The target was a DUF4136 domain-containing protein from Gammaproteobacteria.

Target sequence: MRQLIFPVLAALLLTACASSPRIETMSAPNVDFSGYSSFAFVDPLGTDRGGYASLISQQLTFSIRREMELQGFEYADDADQADLLVNAYTHLDERIRTREVADPFIGPSYWDYRYGFYTAWPGYSVRTEVQQYTEGTLTIDLIDASNNVMVWEGNARNEISERTRRDAAQAIDQAVAKIFERFP

Starting binder: SEEFDEMLQELLRMIAEGKSFKELKAFLERKLKELGISPKEFIKRFLKVLREEAKFMNKGQKAFARIAYAIIMEIGEELAEEEEAAESGESQ

This is the structural model for those sequences.
């Protein structure tokens, strides 16, 4: 048995309140992914523009290559020799939500809990707030190159915040990692 | 080879210890010269080890592997570029 080289990062849990992307994946029925060994990217990638790789495409290919290597697939320099072809695309939607926001008037306190019985006072008011926000979707497709049929798809949906716009590379990298966590 | 695996283990340990990019690059450059391995061959062998070990990694090990991948690929590419530049200068 090979001795383990990679140490464990001490990560702890953390943040409970971190916004997580919504991940959905789908596999073709009866696919044995262990039968594939190599991959390449389609050209042009779904995020390319005008015959050259966009900055989004460059980040996607880096992050996806890393995750495919971590799944055991070897990057092929020649796409014609690859078992799997990878495509990726993004989409932005403007969305609206309503939410009830607690007025900082009154609310039940932790203090009352300490006296041996819990009581909730509905002593706060709420107001309805309408918010516009942008939802981003990243989709990654794995295609059987010899049969030209999709065998796996993963997507991540998340709200695009101001921080996301400032550091799109990091957001893409994290979304790609989350998508591949659900790979079979 | 056992010598390659020992070098890679030490490099990964240095990354886990938080060594600087300069320290990591200097260590790798020295070790590759000692072993007679080009930066491009190092990258190829590193990726092979990564693929082989990935199936035994838990989530924490994969989180570390993602960090190591970014650092090691950048160092390896820089050393490969420097090697190409030196070879071009020597053709004079």
């Amino acid at each position: 048995m090979r001795q383990l080289i990679f140490p464990v990062l001490a990560a702890l849990l953390l943040t409970a309140c971190a916004s997580s992307p919504r991940i959905e994946t789908m596999s073709a029925p009866n696919v044995d992914f262990s039968g594939y060994s190599s991959f390449a990217f389609v050209d042009p990638l779904g995020t390319d523009r005008g015959g050259y790789a966009s900055l989004i495409s460059q980040q996607l290919t880096f992050s996806i290559r890393r995750e495919m290597e971590l799944q055991g697939f070897e990057y092929a320099d020649d796409a014609d020799q690859a078992d799997l072809l990878v495509n990726a695309y993004t989409h932005l939607d403007e969305r609206i939500r309503t939410r009830e926001v607690a007025d900082p008037f009154i609310g039940p306190s932790y203090w009352d809990y300490r006296y041996g019985f819990y009581t909730a006072w509905p002593g706060y008011s709420v107001r309805t707030e309408v918010q516009q926000y942008t939802e981003g979707t990243l989709t990654i497709d794995l295609i059987d190159a010899s049969n030209n049929v999709m065998v796996w798809e993963g997507n991540a949906r998340n709200e695009i915040s101001e921080r996301t716009r400032r550091d799109a590379a990091q957001a893409i990298d994290q979304a790609v990692a989350k998508i591949f966590e659900r790979f079979p | 080879s056992e010598e390659f695996d020992e070098m890679l283990q030490e490099l990964l340990r240095m990354i886990a210890e938080g060594k600087s990019f300069k320290e990591l690059k200097a260590f790798l450059e020295r070790k590759l010269k000692e072993l007679g391995i080009s930066p491009k061959e190092f990258i190829k062998r590193f990726l092979k080890v990564l693929r082989e070990e990935a199936k035994f990694m838990n989530k924490g090990q994969k989180a570390f592997a993602r960090i190591a991948y970014a650092i090691i690929m950048e160092i390896g590419e820089e050393l490969a570029e420097e090697e190409e530049a030196a070879e071009s200068g020597e053709s004079q």

Every structure and binding effect described here was predicted by computation, not measured.

## Candidate 1

The binder received D5N, E53D and K62P. E53 had lain against target R2, I5 and F6, forming a salt bridge to R2 and a hydrogen bond to the I5 backbone. D5 and K62 only grazed target R2 and L70, respectively.

Predicted affinity was far lower, and no reliable complex emerged. Aspartate may have been too short for E53's role, or proline may have disrupted helix 4.

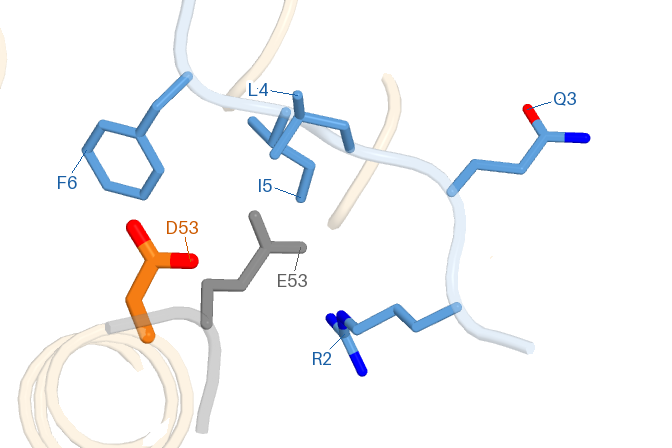
E53D on the parent pose near target R2, I5 and F6, with the old side chain gray, the new one orange and the target blue. The close-ups each come from a single predicted structure, whose polar contacts are dashed; the text goes by what most predictions agree on, which may be fewer bonds.

## Candidate 2

A16K, L50S and R51P came next. Binder A16 had brushed target P7, L50 had contacted target F6 and L70, and R51 had formed salt bridges with target E69 and E74.

The calculation strongly disfavored this set and could not place it confidently. Losing both a hydrophobic contact and a positive charge, while putting proline into helix 3, was a plausible cause.

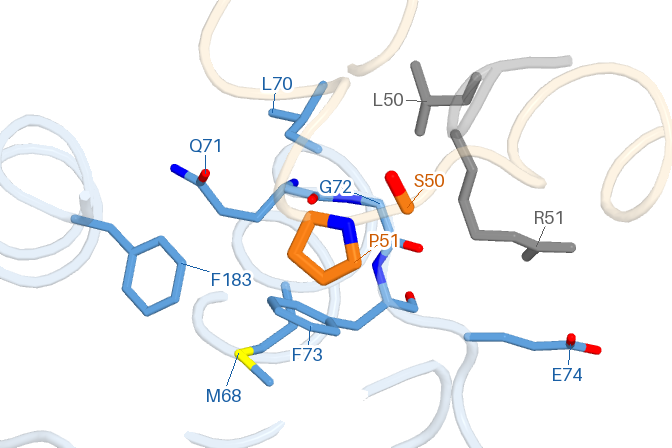
R51P and L50S on the parent pose near target L70 and E74.

## Candidate 3

This candidate carried K59R, F64W and Y69E. Binder K59 had skimmed target E181, while F64 rested on target F6, P7 and L9, and Y69 on target F62 and R66.

A large predicted loss followed, with no dependable binding mode. Tryptophan may have been too bulky, and glutamate lacked tyrosine's flat packing surface.

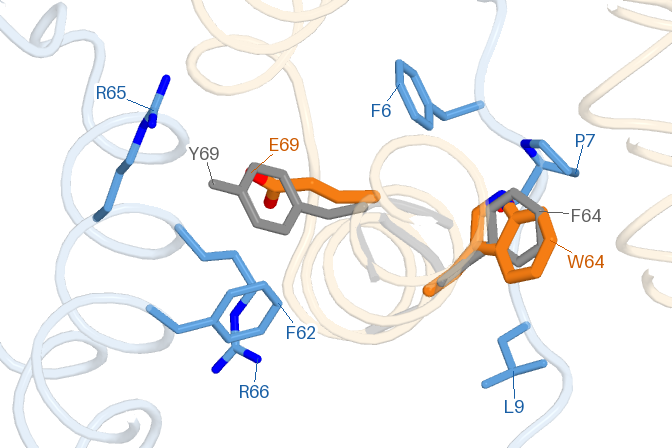
F64W and Y69E on the parent pose near target F6, L9, F62 and R66.

## Candidate 4

L12F and A16R were combined with E53D. Binder L12 had touched target F6, A16 had sat near target P7, and E53 had held the target's R2–F6 stretch.

It was expected to be a much weaker binder, and its placement was uncertain. E53D again came under suspicion, although enlarging both helix 1 residues could also have crowded the target loop.

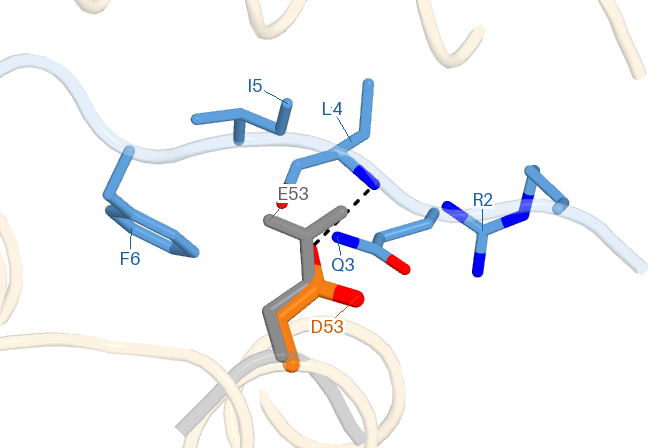
E53D beside target R2, I5 and F6.

## Candidate 5

D5Y, Q9K and L12V all lay in helix 1. Binder D5 had made only marginal contact with target R2, as had Q9 with target L4 and I5. L12 had leaned on target F6.

Predicted affinity increased, and this became the parent sequence. Y5 packed against and hydrogen-bonded to target R2, K9 reached target I5, and V12 touched both I5 and F6. Binder L8 and F46 also engaged target I5 and F6, respectively, while E53 traded R2 for target L4. Closer packing around the loop probably helped, though no single mutation could be credited.

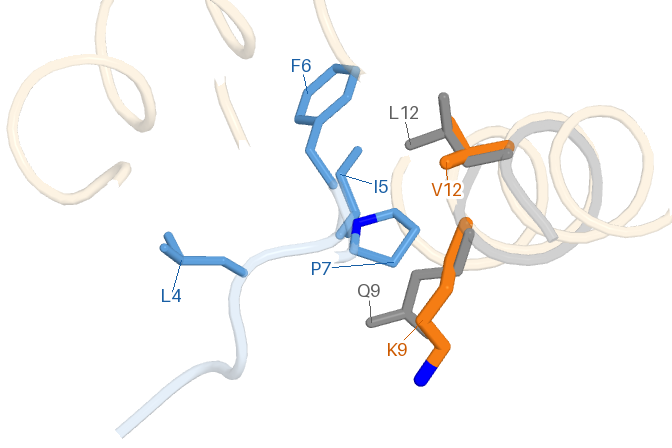
L12V and Q9K beside target L4, I5 and F6.

## Candidate 6

The mutations were R51T, M57L and F64R. Binder R51 had paired with target E69 and E74, and M57 and F64 had both contacted target F6.

Predicted affinity fell sharply, leaving no credible pose. Threonine could not supply the salt bridges, and arginine likely suited F64's greasy surroundings poorly.

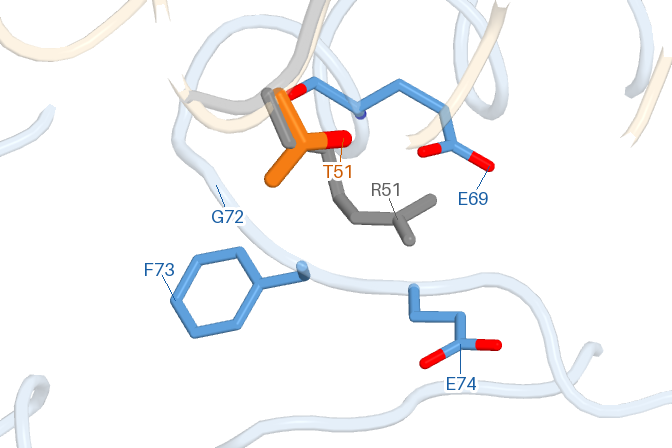
R51T on the parent pose near target E69 and E74.

## Candidate 7

Y5E, V12I and Q61E were tried together. Binder Y5 had engaged target R2, V12 had touched target I5 and F6, and Q61 had hydrogen-bonded to the F6 backbone.

Predicted affinity was essentially unchanged, so the parent stayed. E5 moved to target I5, and I12 added target P7. E61 kept contact with target V8 but lost the hydrogen bond, while binder E53 gained one to the F6 backbone. Some contacts with target L4 and L9 disappeared, so gains and losses may have cancelled.

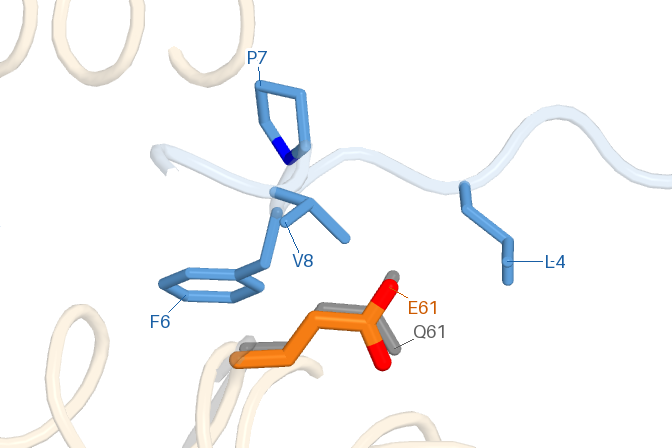
Q61E beside target F6, P7 and V8.

## Candidate 8

Here the binder took E2L, A54Y and R66S. E2 had no lasting target contact, and A54 sat against target L70. Binder R66 formed a salt bridge with target E67, despite lying near the target's own R66.

The set was heavily disfavored by the calculation, without a trustworthy complex. Tyrosine may not have fitted alanine's space, and serine gave up the charge pair.

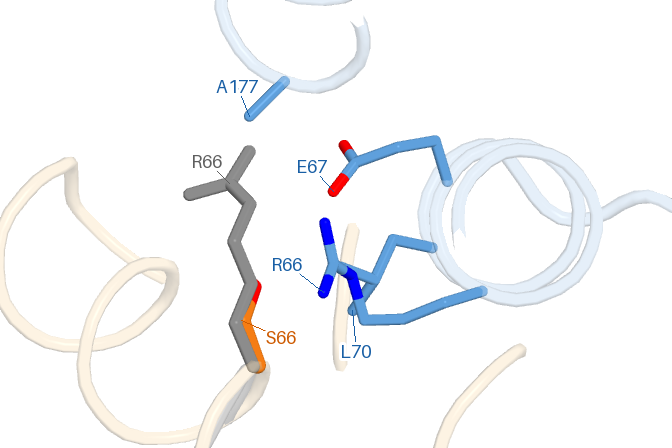
R66S on the parent pose near target R66 and E67.

## Candidate 9

A16H, F56L and F64Y changed binder residues along the target's N-terminal loop. A16 had grazed target P7, F56 had covered target L4, and F64 had met target F6, P7 and L9.

Predicted affinity dropped steeply, and docking was uncertain. Tyrosine's hydroxyl may have been unwelcome among nonpolar neighbors, but position 16 was also suspect, since every enlargement there had accompanied a loss.

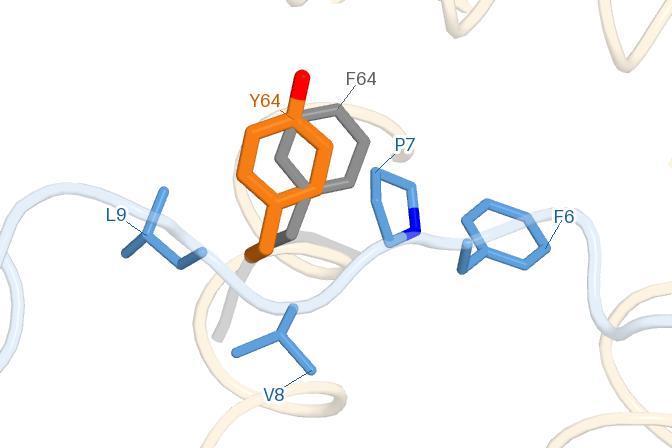
F64Y on the parent pose near target F6, P7 and L9.

## Candidate 10

This one combined E2Q, Y5E and Y69E. Binder E2 had stayed clear of the target, Y5 had contacted target R2, and Y69 had lain on target F62 and R66.

The result was a large predicted loss with no reliable pose. Y5E had been tolerated in candidate 7, making removal of the Y69 ring the likeliest cause.

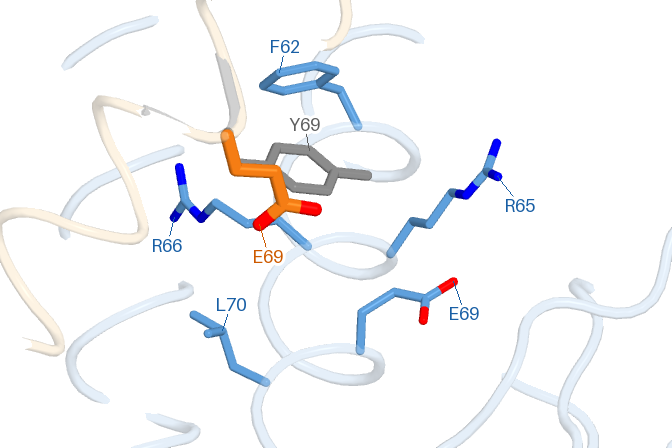
Y69E on the parent pose near target F62 and R66.

## Candidate 11

Y5Q, F46H and E53A followed. Binder Y5 had touched target R2, F46 had touched target F6, and E53 had spanned target L4–F6 and hydrogen-bonded to the I5 backbone.

This was expected to be a far weaker binder, and no convincing complex formed. Alanine lacked glutamate's reach and hydrogen bonding, while histidine probably offered F6 a poorer hydrophobic partner.

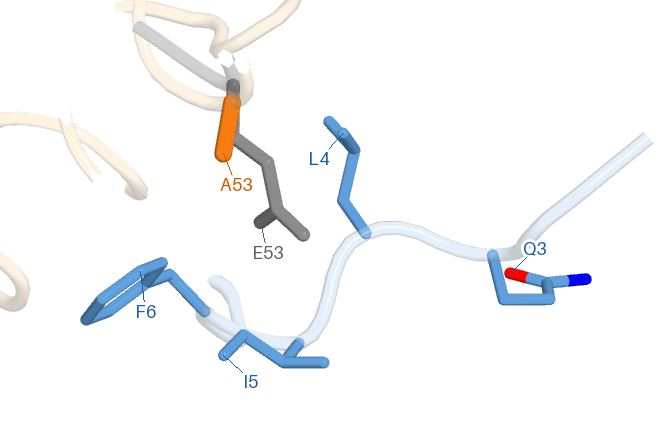
E53A on the parent pose near target L4, I5 and F6.

## Candidate 12

The binder gained L50F, F56Y and I67P. L50 had contacted target F6 and L70, F56 target L4, and I67 target L9.

The calculation strongly disfavored it and gave no dependable placement. Proline could have distorted helix 4, and phenylalanine may have overfilled leucine's site.

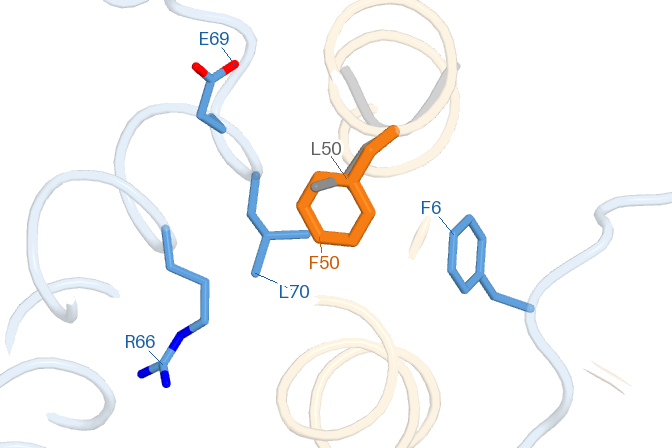
L50F on the parent pose near target F6 and L70.

## Candidate 13

Y5F, A16K and R51M were introduced. Binder Y5 had hydrogen-bonded to target R2, A16 had skimmed target P7, and R51 had bridged target E69 and E74.

Predicted affinity was much lower, with the pose unresolved. Methionine kept a long side chain but no charge, which may explain the loss, although position 16 was enlarged again too.

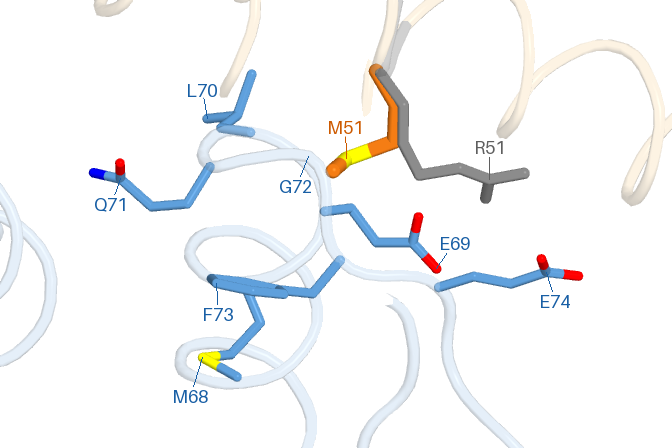
R51M on the parent pose near target E69 and E74.

## Candidate 14

This candidate had V12L, M57I and R66Y. Binder V12 and M57 had both touched target F6, and binder R66 had paired with target E67.

Predicted affinity decreased greatly, and no reliable complex remained. Leucine 12 had been accommodated in the starting design, so suspicion fell more on the lost salt bridge or the branched residue at 57.

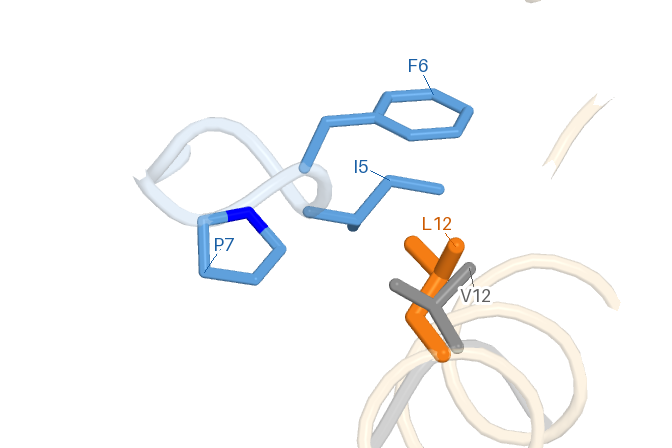
V12L on the parent pose near target I5 and F6.

## Candidate 15

A63E, A70D and E74R all lay in helix 4. Binder A63 had touched target L9 and A70 target F62, while binder E74 had no persistent contact.

The calculation favored this candidate, which became the parent sequence. D70 kept the F62 contact and formed a salt bridge with target R66, despite approaching target D173. Neither E63 nor R74 held a steady contact, and binder Y5 gained a hydrogen bond to the target Q3 backbone. The new salt bridge was the likeliest contributor, though D70 was never tested alone.

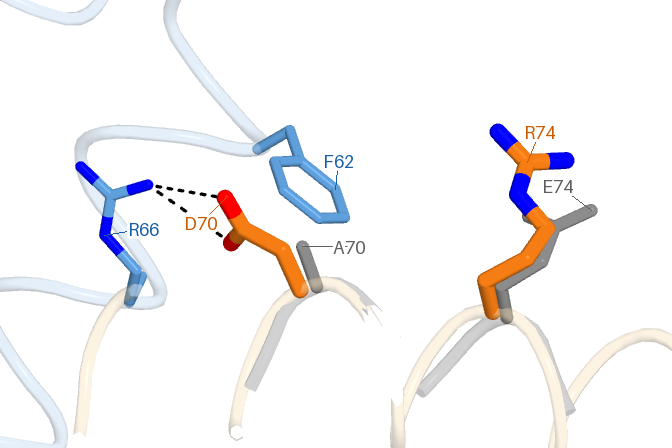
A70D and E74R with target F62 and R66.

## Candidate 16

The mutations were S38K, L47A and E77Y. Of the original binder residues, only L47 had steadily touched the target, at E69.

Predicted affinity was lower, so the parent was kept. K38 stayed off the target, and A47 scarcely reached E69. Y77 contacted target F62 and hydrogen-bonded to target R65, and binder Y69 gained a hydrogen bond to target E69. Lost leucine packing may have outweighed these additions, but the contacts alone did not settle it.

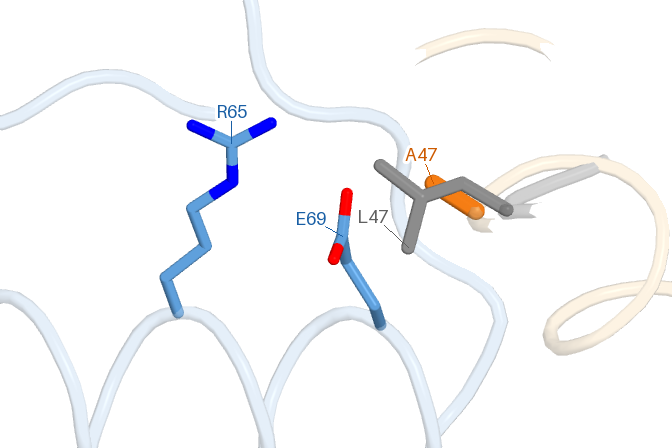
L47A beside target R65 and E69.

## What the predictions favored

Candidate 15 was the best design, carrying D5Y, Q9K, L12V, A63E, A70D and E74R. Its modelled interface was confident, and its predicted affinity was far higher than the starting binder's.

Final binder: SEEFYEMLKELVRMIAEGKSFKELKAFLERKLKELGISPKEFIKRFLKVLREEAKFMNKGQKEFARIAYDIIMRIGEELAEEEEAAESGESQ

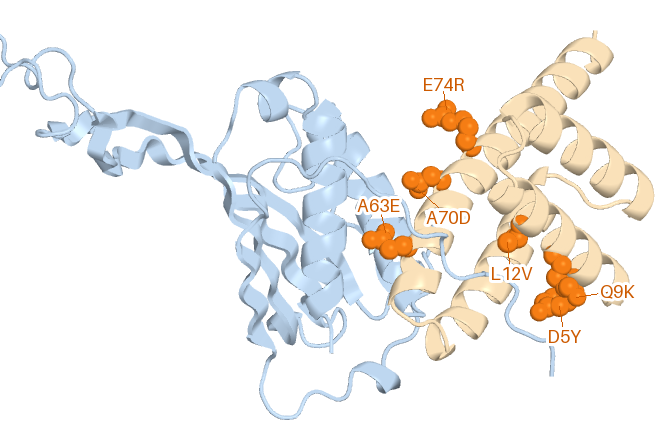
The final complex, with the target pale blue, the binder pale orange and side chains changed from the start as orange spheres.

The predictions favored a hydrophobic cradle for the target's N-terminal loop, with binder V12, F46, L50, M57 and F64 around target F6. Binder L8, F56 and I67 covered target I5, L4 and L9, respectively, while E53 and Q61 hydrogen-bonded to the loop's backbone.

Around the target's helical patch, they favored complementary charges: binder R51 for target E69 and E74, binder R66 for target E67, and binder D70 for target R66. Packing came from an aromatic binder Y69 on target F62, leucine at 47 and a small alanine at 54.

Binder positions 5 and 12 allowed some variation. Because mutations always came in groups, the warnings are tentative: the predictions argued against helical prolines, enlarging A16 or A54, shortening E53, removing the charge of R51 or R66, and replacing F64 or Y69.